# Minibinder variants against an Aquiflexum DUF3368 protein

The target was a DUF3368 domain-containing protein from Aquiflexum.

Target sequence: MKVVADSSVLVGFLALGKIEILTEFFYQILIPESVYEELQSLKNYGYDLGPISHGSFIVAECRNKTAVNELIKVLDIGESESIIISMERSADLLLIDEKKGRKIAENLGIKITGILGLLIKAKIEGKIDSLKSEIEVLKEKLNFRLDDKLVNYALRQVGEL

Starting binder: MKKRAEDYFTEKEIEKLAEKFGDVFDMFYDYVLDKMPGLTTEEFRAEVVKKAAVLLGVSEEEIKKYLN

Folding the sequences together gives this model.
């Protein structure tokens, strides 16, 4: 699968130290230039960006500036570029967590998933031992807020509740 | 046989859309041709207009003013 990744998903997997799971799921992971620049700032917080140098990750330039300029009226630049690059490169999936960006992408007919969907897949495929433990690490390291009902549903899906 | 935007929109319609909205429509033509093969002319036109309306933040009726 060829996918486009927004910053929240990449930051989440970097915080888990499990970015390699993404390279096991997807043979090509496009990172918008604005998202890549955002990730570079994480070196100041001790994140190791070495795993992003893997050959499956490709920094992608957004070509349709007019389309990006329309989306930045309601989304940040990383989300906007992620959506437009998904269309320009005919990506199979967009990895995005932000609610408004997800809705716009769905209305455009772009298939999406987020970090929780990827962690559920990772658990089902035996790539992680405990979905609950990964969620706890995300909460601790990123002050990451997840809906308790959504988390409980996800834990039931993988038999951890 | 490879399908093109001109199989579904007239050259005049394509030019009007590009003049009014810029090259945004080129992206939608290519995307719908690639991801949604086998649409009728009416279906292709409707899908392109729907996606363009979402992106541009305008009604489908606003776009349809430049068609036909």
């Amino acid at each position: 699968m060829k996918v486009v990744a927004d910053s929240s998903v990449l930051v989440g997997f970097l915080a888990l130290g499990k970015i390699e799971i993404l390279t096991e799921f997807f043979y090509q992971i496009l990172i918008p230039e604005s998202v890549y620049e955002e990730l570079q700032s994480l070196k100041n917080y001790g994140y190791d960006l070495g795993p992003i140098s893997h050959g499956s990750f490709i920094v992608a330039e957004c070509r349709n500036k007019t389309a990006v300029n329309e989306l930045i009226k309601v989304l940040d630049i990383g989300e906007s570029e992620s959506i437009i690059i998904s269309m320009e490169r005919s990506a199979d999936l967009l990895l995005i967590d932000e609610k408004k960006g997800r809705k716009i992408a769905e209305n455009l007919g772009i298939k999406i998933t987020g970090i929780l969907g990827l962690l559920i897949k990772a658990k089902i495929e035996g790539k992680i031992d405990s979905l609950k433990s990964e969620i706890e690490v995300l909460k601790e390291k990123l002050n990451f807020r997840l809906d308790d009902k959504l988390v409980n549903y996800a834990l039931r899906q993988v038999g951890e509740l | 046989m490879k399908k093109r935007a001109e199989d579904y929109f007239t050259e005049k319609e394509i030019e009007k859309l590009a003049e009014k909205f810029g090259d945004v429509f080129d992206m939608f033509y290519d995307y719908v041709l690639d991801k949604m093969p086998g649409l009728t002319t009416e279906e292709f036109r409707a899908e392109v207009v729907k996606k363009a309306a979402v992106l541009l933040g305008v009604s489908e009726e606003e776009i349809k003013k430049y068609l036909n």

All structures here were computed rather than measured, and each shift in binding is a prediction of how good a variant's interface would be.

## The binder face around target M87 and L108

The first variant combined D34S in binder helix 2 with V54E in helix 3. D34 had hydrogen-bonded to target S90, while V54 lay against target N107 and L108. Predicted affinity decreased, and the starting design remained the reference, the design on which the next changes were made. The variant could not be placed reliably on the target. A charged glutamate may have been a poor neighbour for leucine, though the effect of D34S could not be separated out.

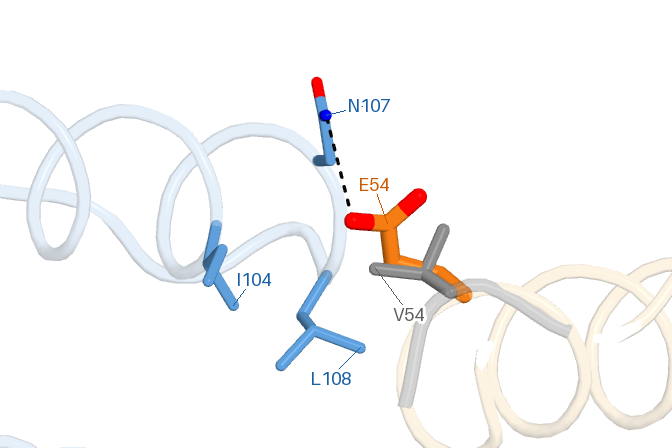
V54E beside target I104, N107 and L108, with the old side chain in gray, the new one in orange and target residues in blue. The close-ups each come from a single predicted structure, whose polar contacts are dashed; the text follows the consensus of the predictions, so the two can differ.

F28M, Y31A and L56I came next. Binder F28 had touched target M87 and L108, Y31 had rested on target M87, and L56 on target E70. This variant ranked far worse and was dropped. Its binding mode was uncertain, but stripping both aromatic rings from beside target M87 plausibly left too little nonpolar surface to cover it.

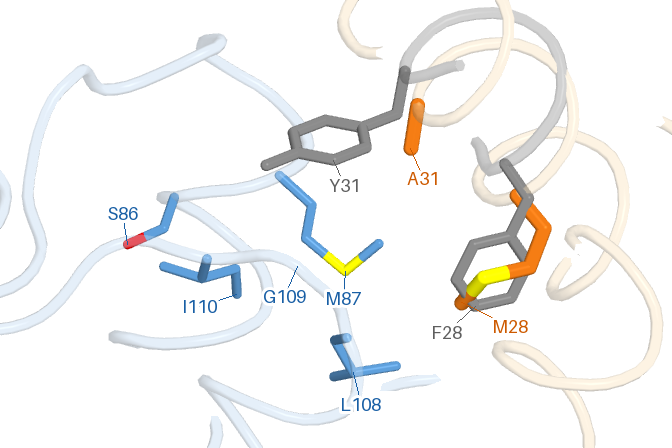
Y31A and F28M near target M87, L108 and I110.

Y31F removed the hydroxyl from the ring against target M87, and T40S altered a binder loop residue with no lasting target contact. The modelled interface improved, making this variant the reference. F31 still met target M87 and now also reached G109 and I110. Binder L55 shifted from target L71 to L108, while F28 left target L108 and D23 lost its backbone hydrogen bond to target N64. A ring without a hydroxyl may have settled more easily into this largely nonpolar patch, although T40S could have contributed.

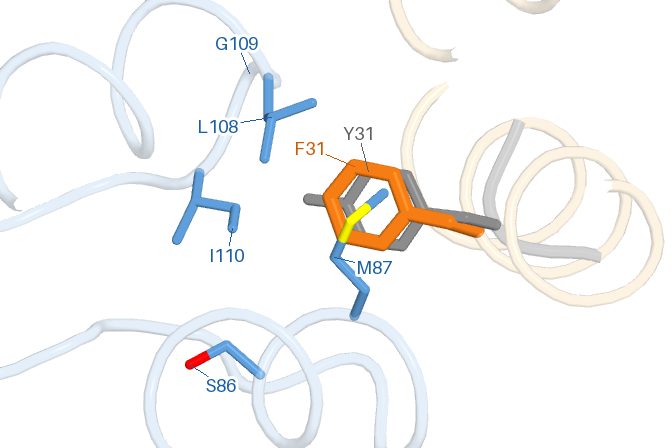
Y31F among target M87, L108, G109 and I110.

M27W and K51Y put aromatic rings on both contact helices. In the reference, M27 lay across target I84, M87 and E88, and K51 both touched target L108 and hydrogen-bonded to its backbone. The pair was predicted to diminish binding sharply and was not kept. No dependable arrangement of the complex emerged. Rigid rings may not have fitted where long, flexible side chains had followed the target's surface.

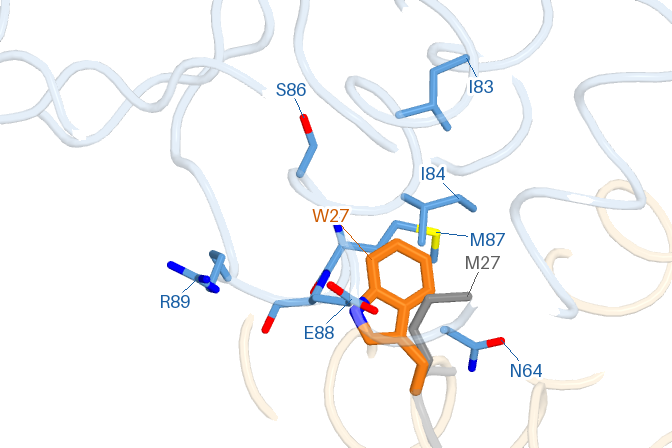
M27W near target I84, M87 and E88, with the variant laid onto the earlier design's pose.

The next variant carried I14M, F31Y and L56T. Binder I14 had no regular target partner, F31 contacted target M87, G109 and I110, and L56 only grazed target E70. It ranked worse, so the reference stood. Y31 stayed on target M87 and hydrogen-bonded to the G109 backbone, but no longer reached I110. Binder K51 and L55 also stopped pressing against target L108, and K35 lost its bond to the target A91 backbone, while several starting contacts returned. Nonpolar coverage may have been worth more here than the added hydrogen bond, with the other changes complicating that reading.

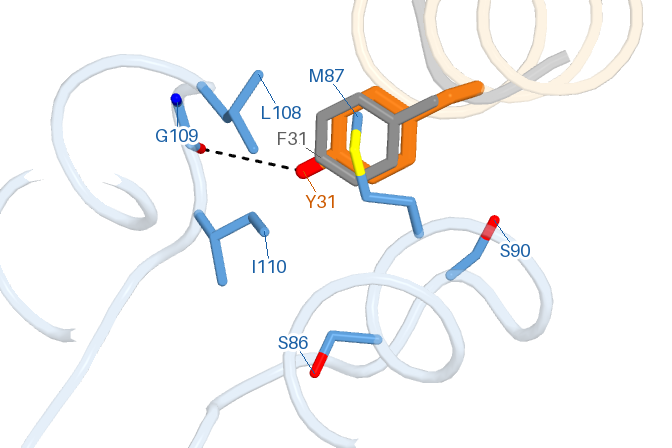
F31Y beside target M87, G109 and I110.

F31Y was also tried with D23S and D34R. Besides the F31 contacts with target M87, G109 and I110, these changes affected D23, which just brushed target N64, and D34, which bonded to target S90. Predicted affinity fell, and the variant was set aside. S23 formed hydrogen bonds with target N64, and R34 with target S90 and the M87 backbone. However, the ring at 31 was left touching only target M87, and binder K35 lost its bonds to the backbone of target S90 and A91. Exposed hydrogen bonds compete with water, which may explain why the new ones did not compensate.

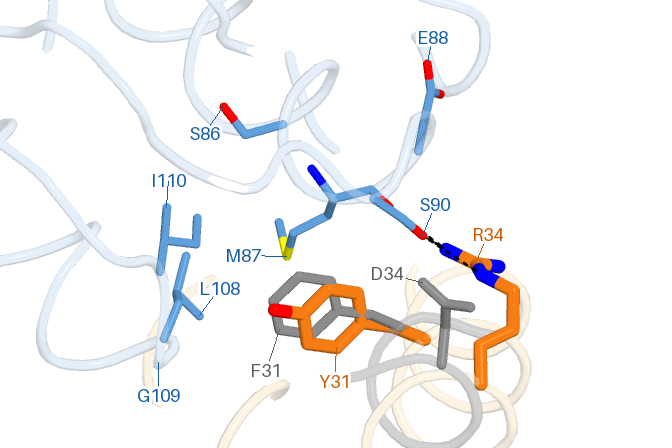
F31Y and D34R near target M87, S90 and I110.

M27T and F31M changed two binder residues that shared target M87, with M27 also reaching target I84 and E88, and F31 reaching G109 and I110. The modelled interface deteriorated badly, and neither change was retained. The binder's position became uncertain. Threonine probably lacked methionine's reach, and methionine at 31 offered no broad, flat face in place of the ring.

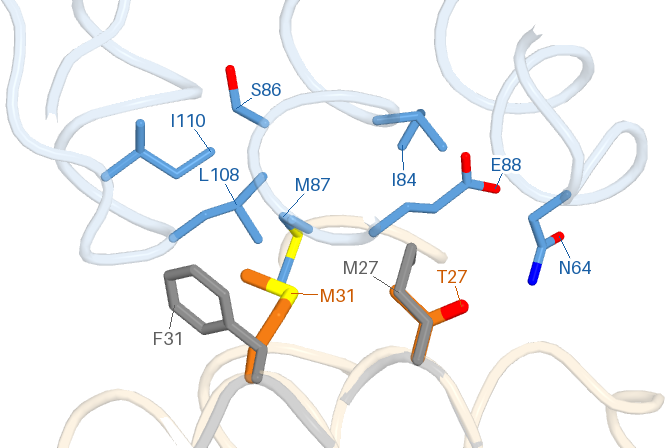
F31M and M27T around target I84, M87 and I110, with the variant laid onto the earlier design's pose.

## Contacts with target N64, A67 and L108

V24D, K51N and L55N introduced short polar side chains. V24 had rested on target A67, K51 on target L108 with a bond to its backbone, and L55 on target A67, E70 and L108. Predicted affinity dropped steeply, leaving the reference unchanged. The complex had no trustworthy geometry. Burying aspartate and asparagine against alanine and leucine would cost them their water without supplying good partners, a likely source of the loss.

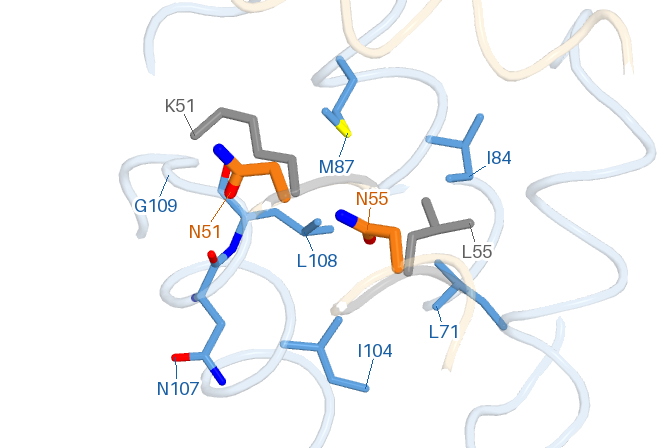
L55N and K51N near target L71, M87 and L108, with the variant laid onto the earlier design's pose.

D23N neutralised a binder residue at the fringe of target N64, and K51L replaced the lysine that touched and bonded to target L108. This combination ranked far below the reference and was discarded. It gave no clear docking arrangement. Leucine lacks both the length and the amino group of lysine, either of which may have mattered, but D23N could also have been responsible.

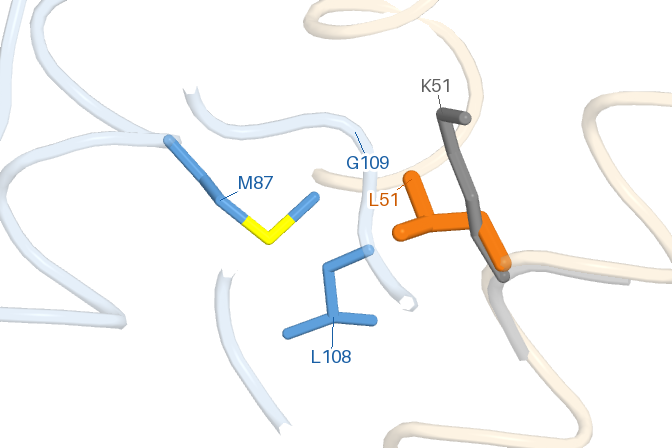
K51L near target M87, L108 and G109, with the variant laid onto the earlier design's pose.

## Helix 2 and the scaffold around it

V24I, F31W and D34N all lay along binder helix 2. V24 had contacted target A67, F31 target M87, G109 and I110, and D34 target S90. Together they were predicted to boost binding, and the variant became the reference. I24 covered target T66 as well as A67, W31 spanned target M87, S90 and I110, and N34 kept the hydrogen bond to target S90. Binder D23 regained its backbone bond to target N64, and L55 moved from target L108 back to L71. The larger nonpolar side chains probably buried more surface, though no single change could be credited.

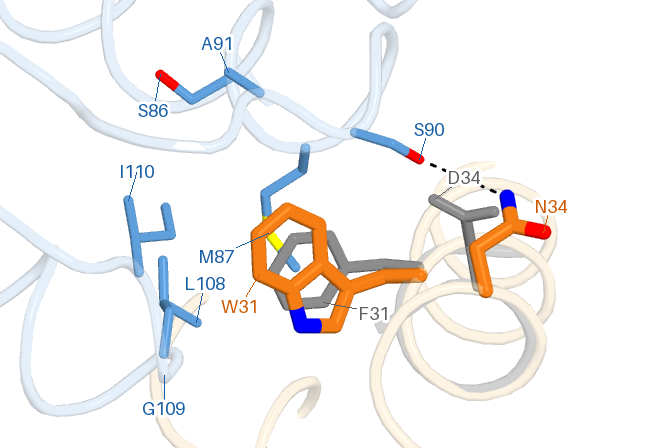
F31W and D34N beside target M87, S90 and I110.

I14M in helix 1 was then paired with A53L in helix 3. Neither original residue had a persistent contact with the target. Predicted affinity decreased greatly, and the reference was kept. The new side chains also stayed off the target, and the only contact lost was the backbone bond from binder D23 to target N64. The contacts did not explain so large a drop; the changes may have disturbed the binder's own helix packing.

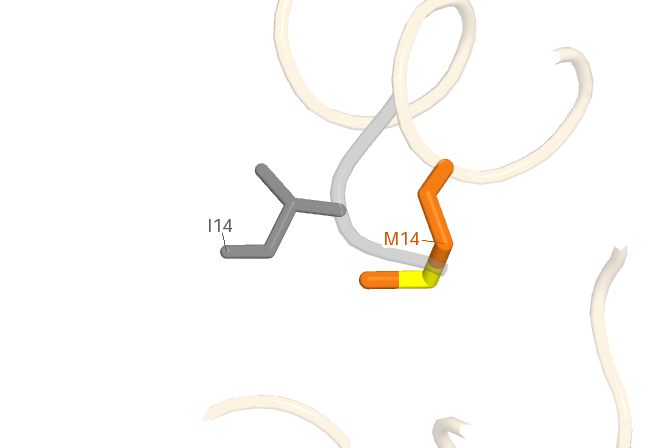
I14M, with the old binder laid onto the new pose and no target residue close enough to be drawn.

I24H and N34P replaced the isoleucine against target T66 and A67 and the asparagine bonded to target S90. The variant ranked much worse and went no further. Where it would sit on the target was unresolved. Proline lacks the backbone NH that a helix relies on and may have distorted helix 2, while histidine brought polarity to a largely nonpolar contact.

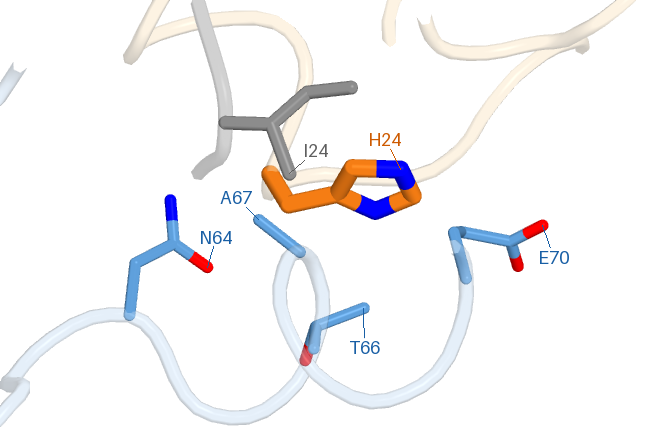
I24H near target N64, T66, A67 and E70.

K12E and E61K reversed charges away from the target, in binder helices 1 and 4, while F28L shrank a side chain lying on target M87. Predicted affinity increased, and all three changes entered the reference. L28 made only glancing contact with target M87. Binder W31 gained a hydrogen bond to the target L108 backbone as K51 lost its own, and both K51 and L55 now leaned on that leucine. Binder K35 gave up its salt bridge with target D92 and its bond to the S90 backbone. The smaller residue at 28 may have let its neighbours close around target L108, although the charge changes could also have helped.

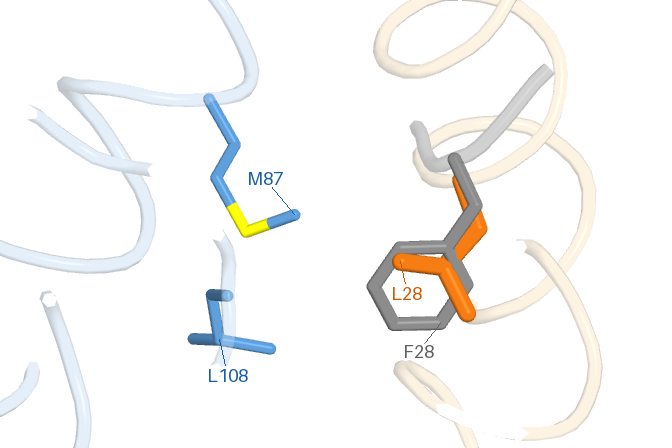
F28L beside target M87 and L108.

## Helix 3 and the target's T66–L71 stretch

L55A and L56Q altered adjacent leucines in helix 3. L55 had bridged target L71 and L108, and L56 had lain along target E70. The modelled interface deteriorated severely, so both leucines stayed. No convincing placement was found for the variant. Alanine probably left a gap between the target's leucines, and glutamine made the neighbouring contact more polar.

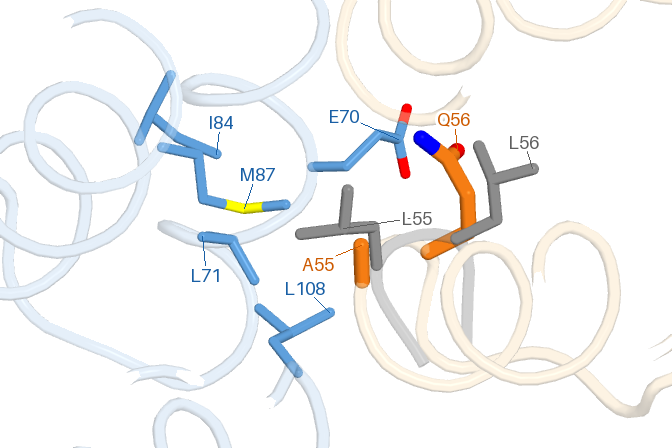
L55A and L56Q near target E70, L71 and L108.

Another variant combined K51S and V54K. Both original residues had touched target L108, and V54 also met target N107. These changes were predicted to diminish binding heavily and were not adopted. The bound geometry was left in doubt. Serine would lack the reach of lysine's hydrocarbon stem, and position 54 had now fared poorly with either charge, suggesting a need for nonpolar cover over target L108.

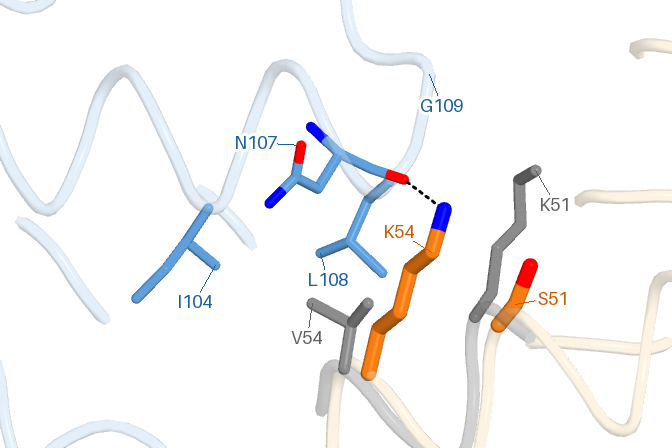
V54K and K51S near target I104, N107 and L108.

I24W enlarged the binder residue on target T66 and A67, and N34T replaced the hydrogen-bonding partner of target S90. The variant ranked better and took over as the reference. W24 extended across target N64, T66 and A67, whereas T34 scarcely reached target S90. Binder M27 picked up target N64, and L55 traded target L108 for A67 and E70. The backbone bond from binder D23 to target N64 disappeared. Broader coverage by tryptophan plausibly outweighed the lost hydrogen bonds, though the two changes were not tested apart.

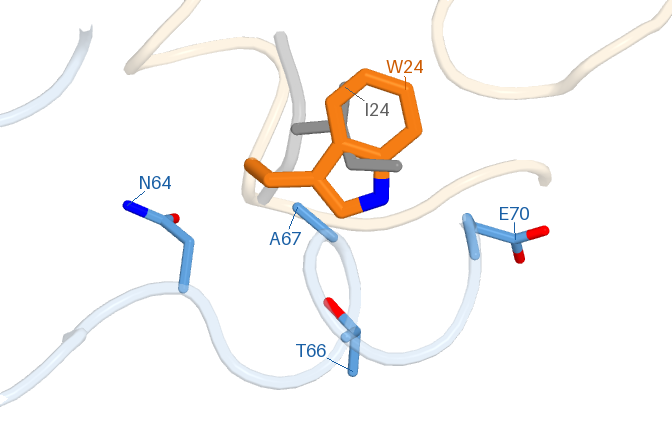
I24W against target N64, T66 and A67.

D23I, W31L and L55R were made together. D23 had been marginally in touch with target N64. W31 had covered target M87, S90 and I110 and bonded to the L108 backbone, while L55 sat against target A67, E70 and L71. Predicted affinity plunged, and the reference held. The variant had no well-defined position on the target. Losing the ring at 31 and pushing a charge into the nonpolar site at 55 were both plausible causes.

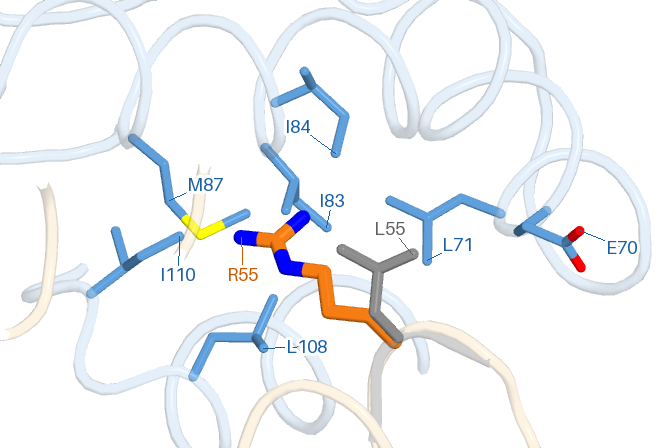
L55R near target E70, L71 and L108, with the variant laid onto the earlier design's pose.

## What the predictions favor

The best design was the variant that introduced I24W and N34T. It ranked far better than the start, with a confidently modelled interface, and differed from it by K12E, V24W, F28L, Y31W, D34T, T40S and E61K.

Final binder: MKKRAEDYFTEEEIEKLAEKFGDWFDMLYDWVLTKMPGLSTEEFRAEVVKKAAVLLGVSEKEIKKYLN

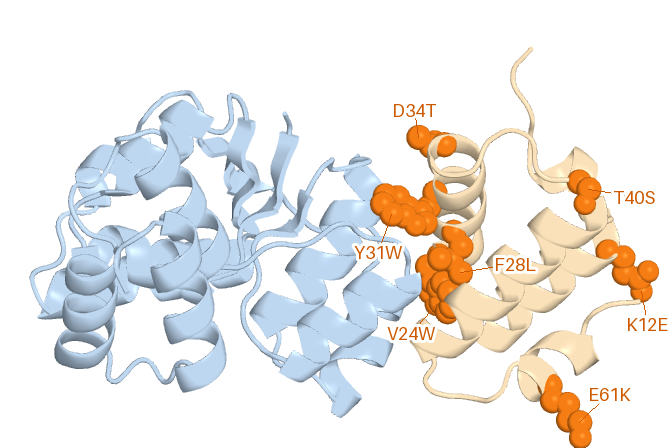
The whole final complex, with the target in pale blue, the binder in pale orange and side chains that differ from the start as orange spheres.

Every variant combined changes, so preferences at single positions remain inferences. The predictions favored broad nonpolar contact from binder helix 2: tryptophan at 24 over target N64, T66 and A67, flexible methionine at 27 across target I84, M87 and E88, and phenylalanine or tryptophan at 31 against target M87 and I110. Leucine sufficed at 28. Binder K35 bonded to the target A91 backbone, but the hydrogen bonds from 23 and 34 and the salt bridge to target D92 appeared dispensable.

On helix 3, the predictions favored keeping the long K51 side chain and nonpolar V54 against target L108, with L55 on target A67, E70 and L71, and L56 beside target E70. They argued against charged or small polar residues at 24, 54 and 55, shrinking 55, replacing M27 or K51, losing the aromatic ring at 31, and putting proline in helix 2.